Mutational analysis of a minibinder against a Devosia ginsengisoli NIPSNAP family protein

The target was a NIPSNAP family protein from Devosia ginsengisoli, possibly a single domain of it. The site spanned helices and adjacent strands, mixing charged, polar and hydrophobic side chains.

Target sequence: MFVEQRVYTLKPGATPAFLDYYEQNGRAVQIGHLGNPVGYYSTEIGPLNQMVMSWYYASLDERTRKRQQLASDPEWMAYLKHAREWVTTQHTTILKPAPFFTEHLQAYIHRGRKS

Starting minibinder, 69 residues: SEADERPGSPEKRELRAFIKARAQELLDASEGLDDMDYVEAVANWDLENLSLRDLRSIRRYLEFLKARQ

Modelled complex:
């Protein structure tokens, strides 16, 4: 299992507008393909203008299938066309949950996830 | 099915070489591509300890991204 952490650096002052745009236009379709994220955050103190999203996948094969479905959805394609205007950089990391955390993470994901 | 999980297997060597070459090609052509941060991560990833299944999955996704250019 993996957690993909995606960090978006936004234009100065753009975070509230980006979150509103995401909520109205991108969140539902993204969750519809990827499932519920394991985290949604913006920086309160530290590197400013960042949004952090964390996504769970059972395997890299599942990531490939889900991200292909998402990338092919016309609603998502329309969302991305405008969303790119807020984002200055993106960074992704593929994380492996610590052994002592896997049971709690799986319980959280199974509660909210279709197989 | 194909169970040659040795790091030196011919299929693993070919997959790792393909993945690195395709990831770099996508990065060089990068403007406007979706999910380019993942491609950058793959380009820097140590692929030696990945299973055949994981390597085939990464290749499949990079081929999908290439086709969308």
């Amino acid at each position: 299992m993996f957690v993909e952490q995606r960090v978006y650096t936004l234009k100065p002052g753009a975070t509230p507008a980006f979150l509103d745009y995401y909520e109205q236009n991108g969140r539902a379709v993204q969750i519809g393909h990827l499932g519920n994220p394991v985290g949604y955050y913006s920086t309160e103190i530290g590197p400013l203008n960042q949004m952090v999203m964390s996504w769970y996948y059972a395997s890299l094969d599942e990531r490939t299938r889900k991200r292909q479905q998402l990338a092919s959805d016309p609603e998502w394609m329309a969302y991305l066309k405008h969303a790119r205007e807020w984002v200055t950089t993106q960074h992704t990391t593929i994380l492996k949950p610590a052994p002592f955390f896997t049971e709690h993470l799986q319980a959280y994901i199974h509660r909210g996830r279709k197989s | 099915s194909e169970a040659d999980e040795r790091p030196g297997s011919p299929e693993k060597r070919e997959l790792r070489a393909f993945i690195k070459a395709r990831a770099q090609e996508l990065l060089d052509a990068s403007e406007g591509l979706d999910d380019m941060d993942y491609v950058e991560a793959v380009a820097n990833w140590d692929l030696e300890n990945l299973s055949l299944r994981d390597l085939r999955s990464i290749r499949r996704y990079l081929e999908f991204l290439k086709a969308r250019q």

The binder's second helix lay against target R6, R63, R67, L80, Q90 and T92, and its third helix followed the target helix from L60 to A71. All structures and binding effects here were computed and await experimental confirmation. Each mutant of the binder was compared with the working design, meaning the best so far, initially the starting sequence.

The first mutant combined Y38->V, A41->V and S51->T. In the second helix, Y38 had rested against target R63 and A41 against target T92, while loop residue S51 had no persistent contact. The mutant ranked worse. It could not be placed reliably on the target, and the three effects could not be separated.

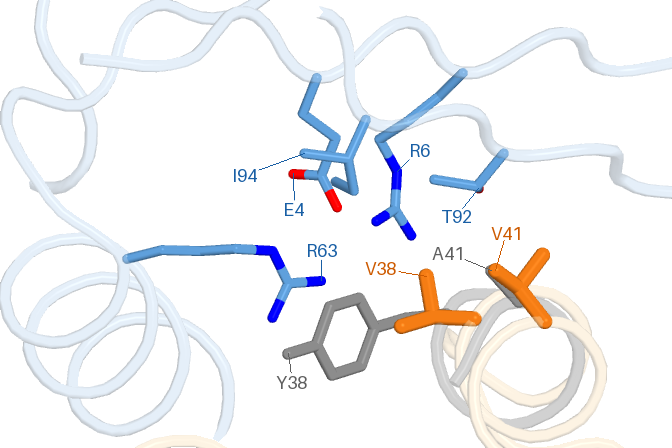
Y38->V and A41->V near target R63, T92 and I94, with old side chains in gray, new ones in orange and target residues in blue. Each close-up shows one of several predicted models, with close polar atoms joined by dashes; the text goes by what most predictions agree on, which may be fewer bonds.

Y38->S and A41->R replaced the same neighbors of target R63 and T92. The pair was predicted to destabilize the complex severely. No dependable binding mode emerged, but loss of the ring and added positive charge near target arginines were both plausible causes.

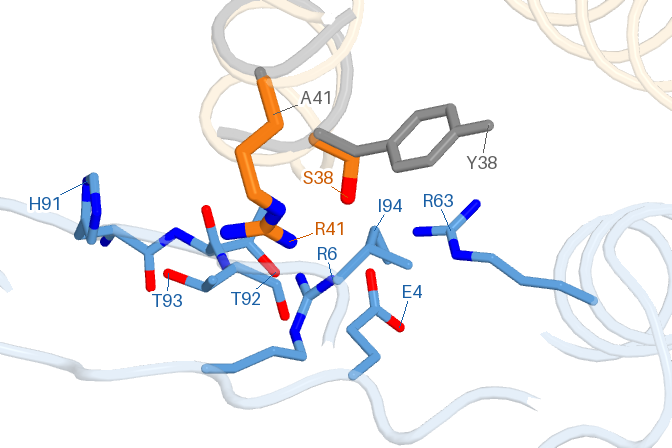
Y38->S and A41->R, laid onto the earlier pose, near target R6, R63 and T92.

D37->H removed a second-helix aspartate that paired with target R6 and touched Q90, while F64->M replaced a third-helix ring lying on target Q68 and A71. This mutant came out behind in the prediction. Its placement was uncertain, leaving no contacts to interpret.

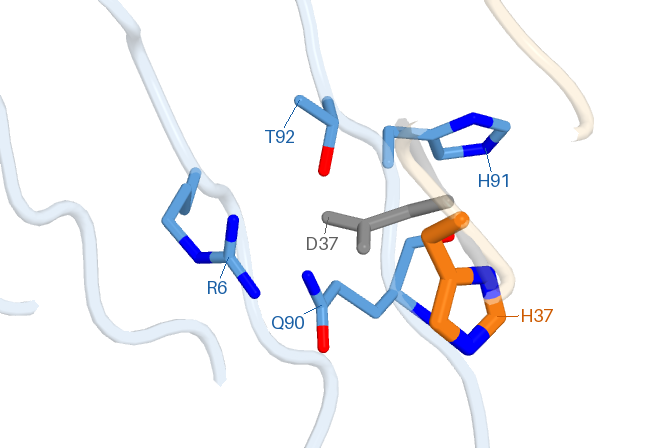
D37->H near target R6 and Q90.

Y38->V alone exchanged the ring beside target R63 for a short, branched side chain. It was predicted to be strongly deleterious. Although no reliable pose was available, valine probably lacked the reach to cover this surface, and it also favors helices less. The milder loss in the first mutant suggested that A41->V or S51->T had partly compensated.

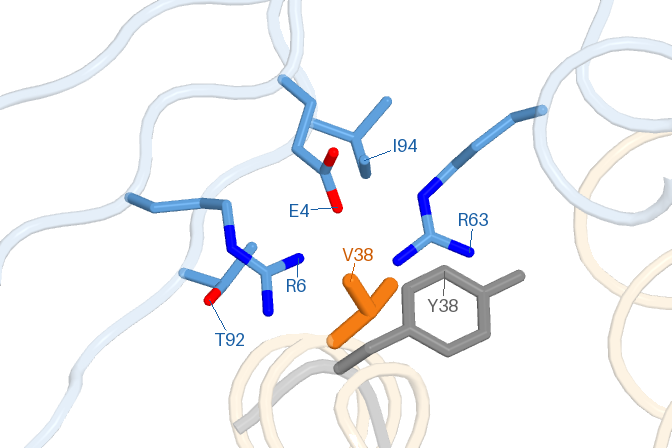
Y38->V near target R63, T92 and I94.

F64->M was likewise made alone, at the contact with target Q68 and A71. It ranked far worse. The complex was again poorly defined, but a flexible methionine may have been a poor substitute for a flat ring against the target helix.

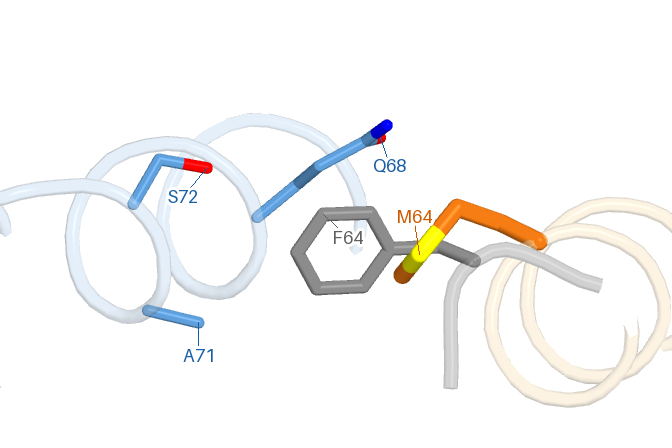
F64->M near target Q68, A71 and S72.

R53->H altered a third-helix residue that formed a salt bridge with target D61. The mutation was predicted to be neutral and was not retained. Histidine lay against D61 and hydrogen bonded to it, suggesting that this charge pair was dispensable.

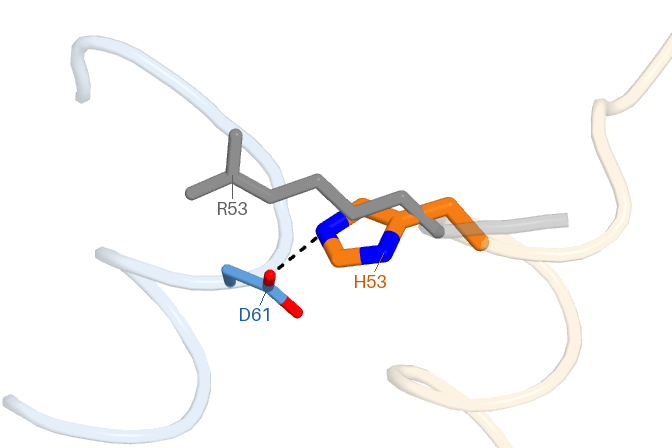
R53->H beside target D61.

D34->E lengthened a second-helix residue touching target L80, and D37->R reversed the charge next to target R6 and Q90. Together they were expected to hurt binding greatly. No trustworthy pose resulted; crowding or repulsion between binder R37 and target R6 was possible, but neither mutation was isolated.

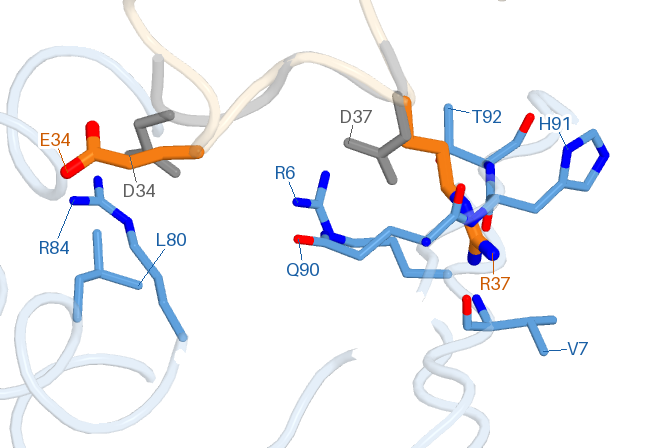
D37->R and D34->E, laid onto the earlier pose, near target R6, L80 and Q90.

D34->P put proline in place of the aspartate touching target L80. It came out level in the prediction, so the starting sequence remained the working design. Proline only grazed target R84, and was perhaps tolerated because it sat near the start of the helix, where its ring causes little disruption.

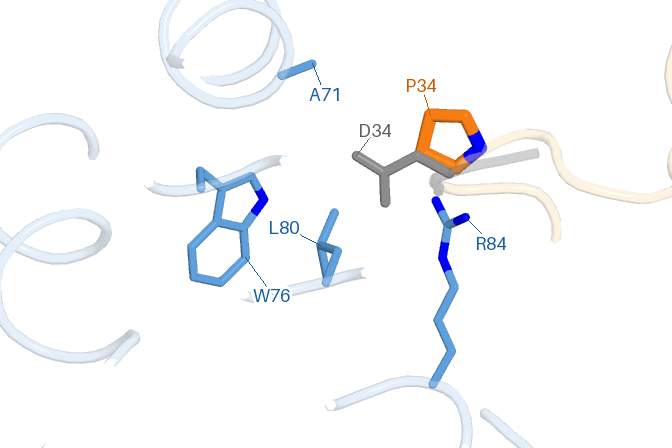
D34->P near target L80 and R84.

D37->G deleted the side chain that paired with target R6 and touched Q90. It was predicted to stabilize the complex greatly, and the mutant became the working design. The glycine backbone hydrogen bonded to target Q90. Removing the side chain probably let the helix approach the target strand more closely, a fit apparently worth more than the salt bridge.

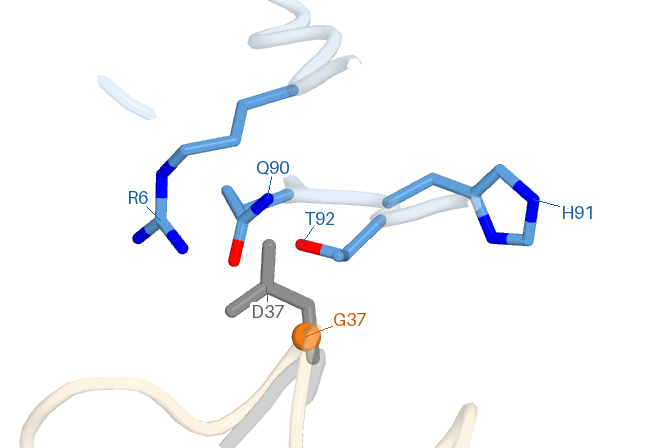
D37->G near target R6, Q90 and T92.

On this background, L33->F enlarged a second-helix residue with no lasting contact, and Y38->F removed the hydroxyl from a ring now touching target R63, T92 and I94. The mutant ranked better, and both mutations were carried forward. F33 settled among target L80, A83, R84 and V87, with a backbone hydrogen bond to Q90, while F38 kept target R63 and T92. Covering that largely hydrophobic patch was a likely benefit, although neither mutation could be credited alone.

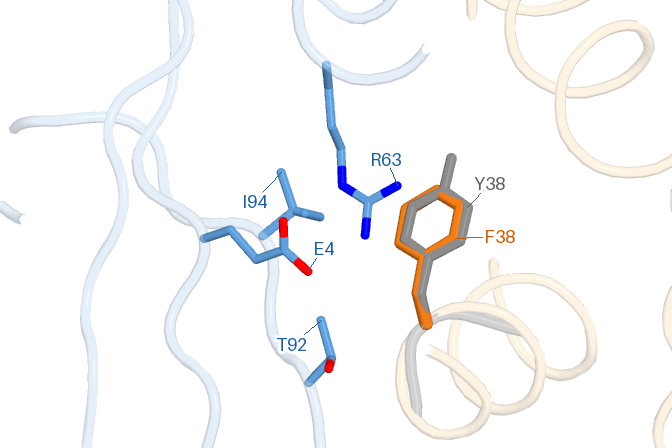
Y38->F near target R63, T92 and I94.

E2->A and D4->E changed the binder's N-terminal loop, where neither residue engaged the target. They were predicted to be neutral and were dropped. The replacements made no lasting contact either.

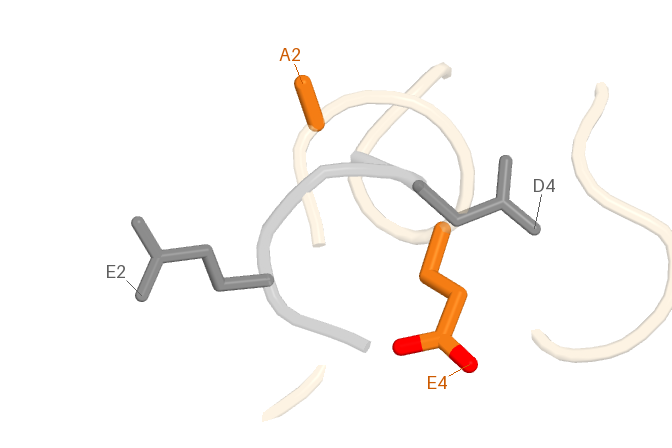
E2->A and D4->E, with the old binder laid onto the new pose.

D35->Q neutralized a second-helix aspartate that formed salt bridges with target R6, R63 and R67 but also lay near the like-charged E4. The mutant came out behind in the prediction. Q35 merely brushed target A71, and binder F33 lost its hydrogen bond to Q90. Binder D34 exchanged its bonds to target R67 and W76 for hydrogen bonds to R6 and Y8. Attraction to the arginine cluster had probably outweighed repulsion from E4.

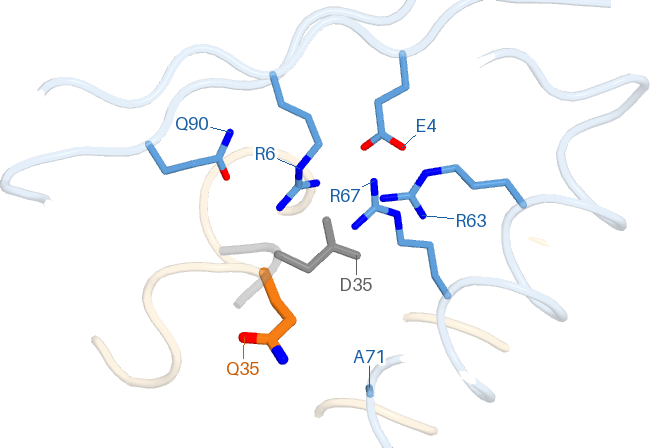
D35->Q near target E4, R6, R63 and R67.

E31->V, M36->R and A41->L came together. Loop residue E31 had no stable contact, while M36 and A41 in the second helix lightly touched target Q90 and T92, respectively. The combination was predicted to be beneficial and became the working design. L41 lay against target T92 and I94, whereas V31 and R36 gained no contacts. Binder F33 and D34 reached target Y8, and the D34 backbone bonded to R6, although their hydrogen bonds to Q90 and W76 were lost. Binder D35 no longer sat close to target E4. Better coverage of the strand by leucine was a plausible explanation, but it was not tested alone.

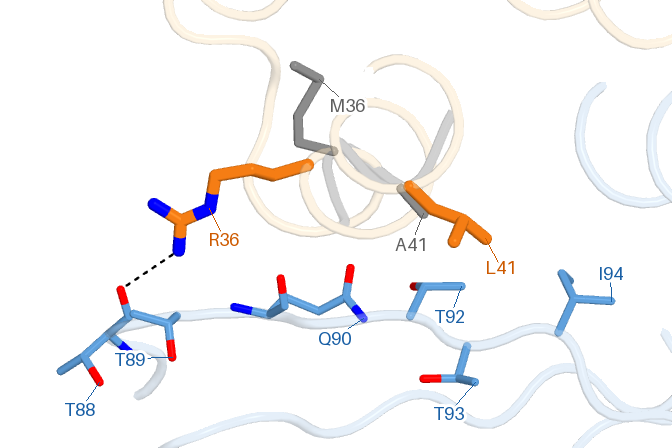
A41->L and M36->R near target Q90, T92 and I94.

The next mutant carried F33->P, R36->A and F38->A. F33 had contacted target Y8, L80, A83, R84 and V87, R36 had grazed target Q90, and F38 had rested on target R63 and T92. It ranked far worse. P33 retained only R84, both alanines made only glancing contacts, and binder Y61 lost its hold on target R67 and Q68. Removing both rings probably stripped away much of the hydrophobic interface, with effects reaching the third helix.

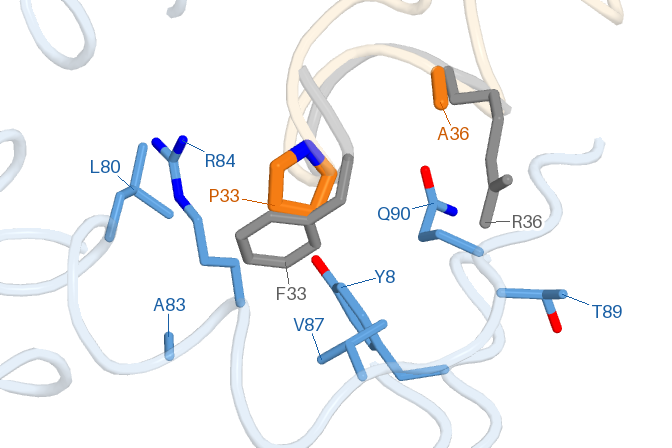
F33->P and R36->A near target Y8, L80, R84 and Q90.

E48->T changed a loop residue without a regular target partner, and R53->E reversed the charge paired with target D61. The mutant ranked about the same and was set aside. E53 scarcely touched D61, and binder S57 lost its hydrogen bond to that residue, again suggesting that these polar contacts contributed little.

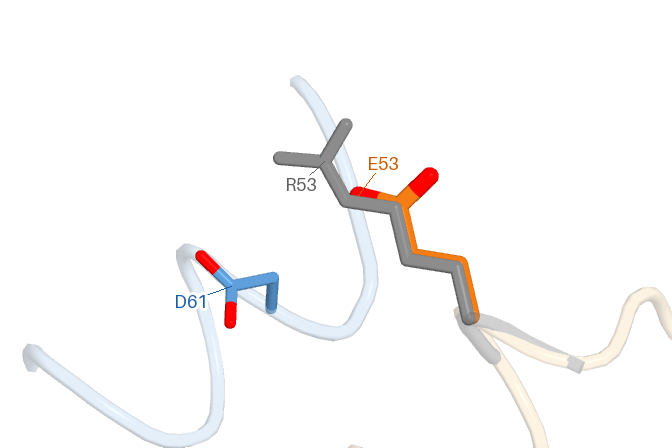
R53->E beside target D61.

W45->G was then combined with E48->T and R53->E, removing a loop tryptophan that skimmed target L60 along with the salt bridge to D61. This set was expected neither to help nor to hurt, and was not kept. None of the new residues held a target contact, and binder S57 again lost its bond to D61, while binder F38 gained contact with target I94. The tryptophan appeared to be peripheral in this design.

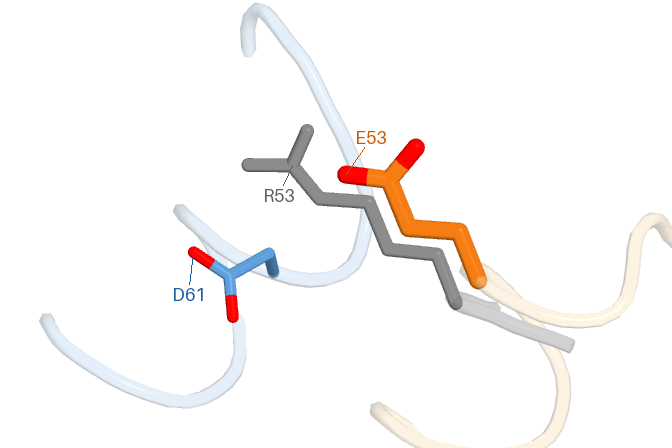
R53->E and target D61.

E11->K reversed a charge in the binder's first helix, at a position with no sustained target contact. The prediction was essentially unchanged, and the working design stood. Lysine also stayed out of the interface.

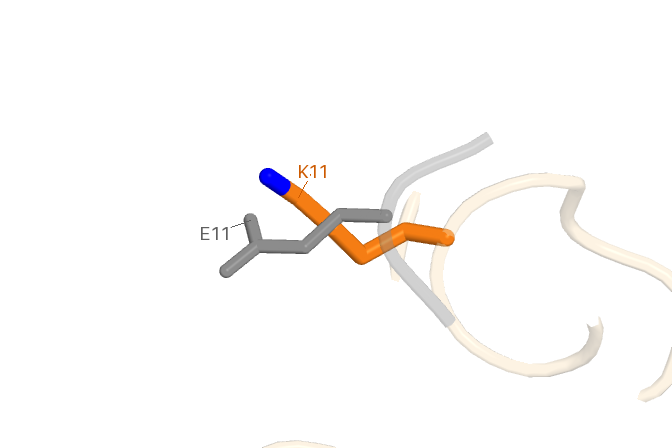
E11->K, with no target residue close enough to draw.

R13->I replaced another first-helix residue outside the interface, alongside R53->E at the salt bridge to target D61. The pair came out level in the prediction and was not adopted. I13 found no partner, E53 made only marginal contact with D61, and the hydrogen bond from binder S57 was lost once more without apparent cost.

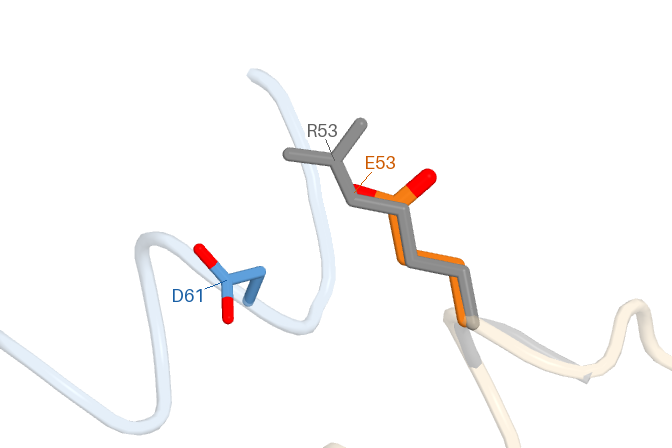
R53->E next to target D61.

R13->I alone changed that noncontacting arginine while leaving R53 intact. It was predicted to be neutral and was not retained. Isoleucine did not engage the target, consistent with the first helix playing little direct part.

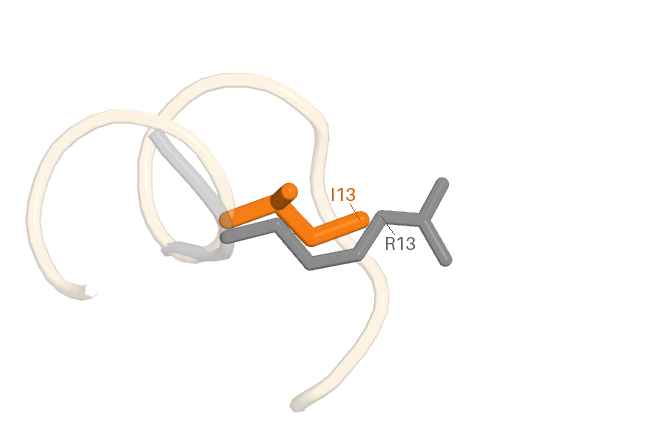
R13->I, with no target residue close enough to draw.

The best design overall carried E31->V, L33->F, M36->R, D37->G, Y38->F and A41->L. It ranked far better than the starting sequence, and its interface was predicted with confidence.

Final sequence: SEADERPGSPEKRELRAFIKARAQELLDASVGFDDRGFVELVANWDLENLSLRDLRSIRRYLEFLKARQ

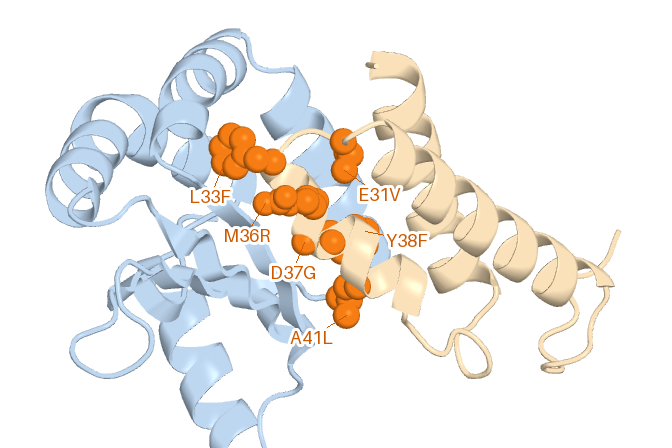
The whole final complex, with the target in pale blue, the binder in pale orange and side chains that differ from the start as orange spheres.

Against this target, the predictions favored a second helix that combined close backbone approach with substantial hydrophobic side chains. Glycine at binder position 37, hydrogen bonded to the backbone of target Q90, gave the only gain traced to a single mutation. The favored combinations also placed phenylalanine at 33 in the patch around target Y8, L80 and V87, an aromatic ring at 38 against target R63 and T92, and leucine at 41 over target T92 and I94. Acidic residues suited the target's arginine cluster: aspartate was preferred to glutamine at 35, although in the final model it was binder D34 that paired with R6 and R67.

On the third helix, the predictions favored keeping the F64 ring against target Q68 and A71. Binder D54, S57, I58, R60, Y61 and R68 also lined that target helix but were never mutated, so their preferences remained unknown. Binder positions 2, 4, 11, 13, 45, 48 and 53 tolerated the substitutions tried. The changes to avoid, according to the predictions, were small side chains at 38, methionine at 64 and loss of the charge at 35, with arginine at 37 or 41 and proline at 33 suspect on the evidence of combined mutants only.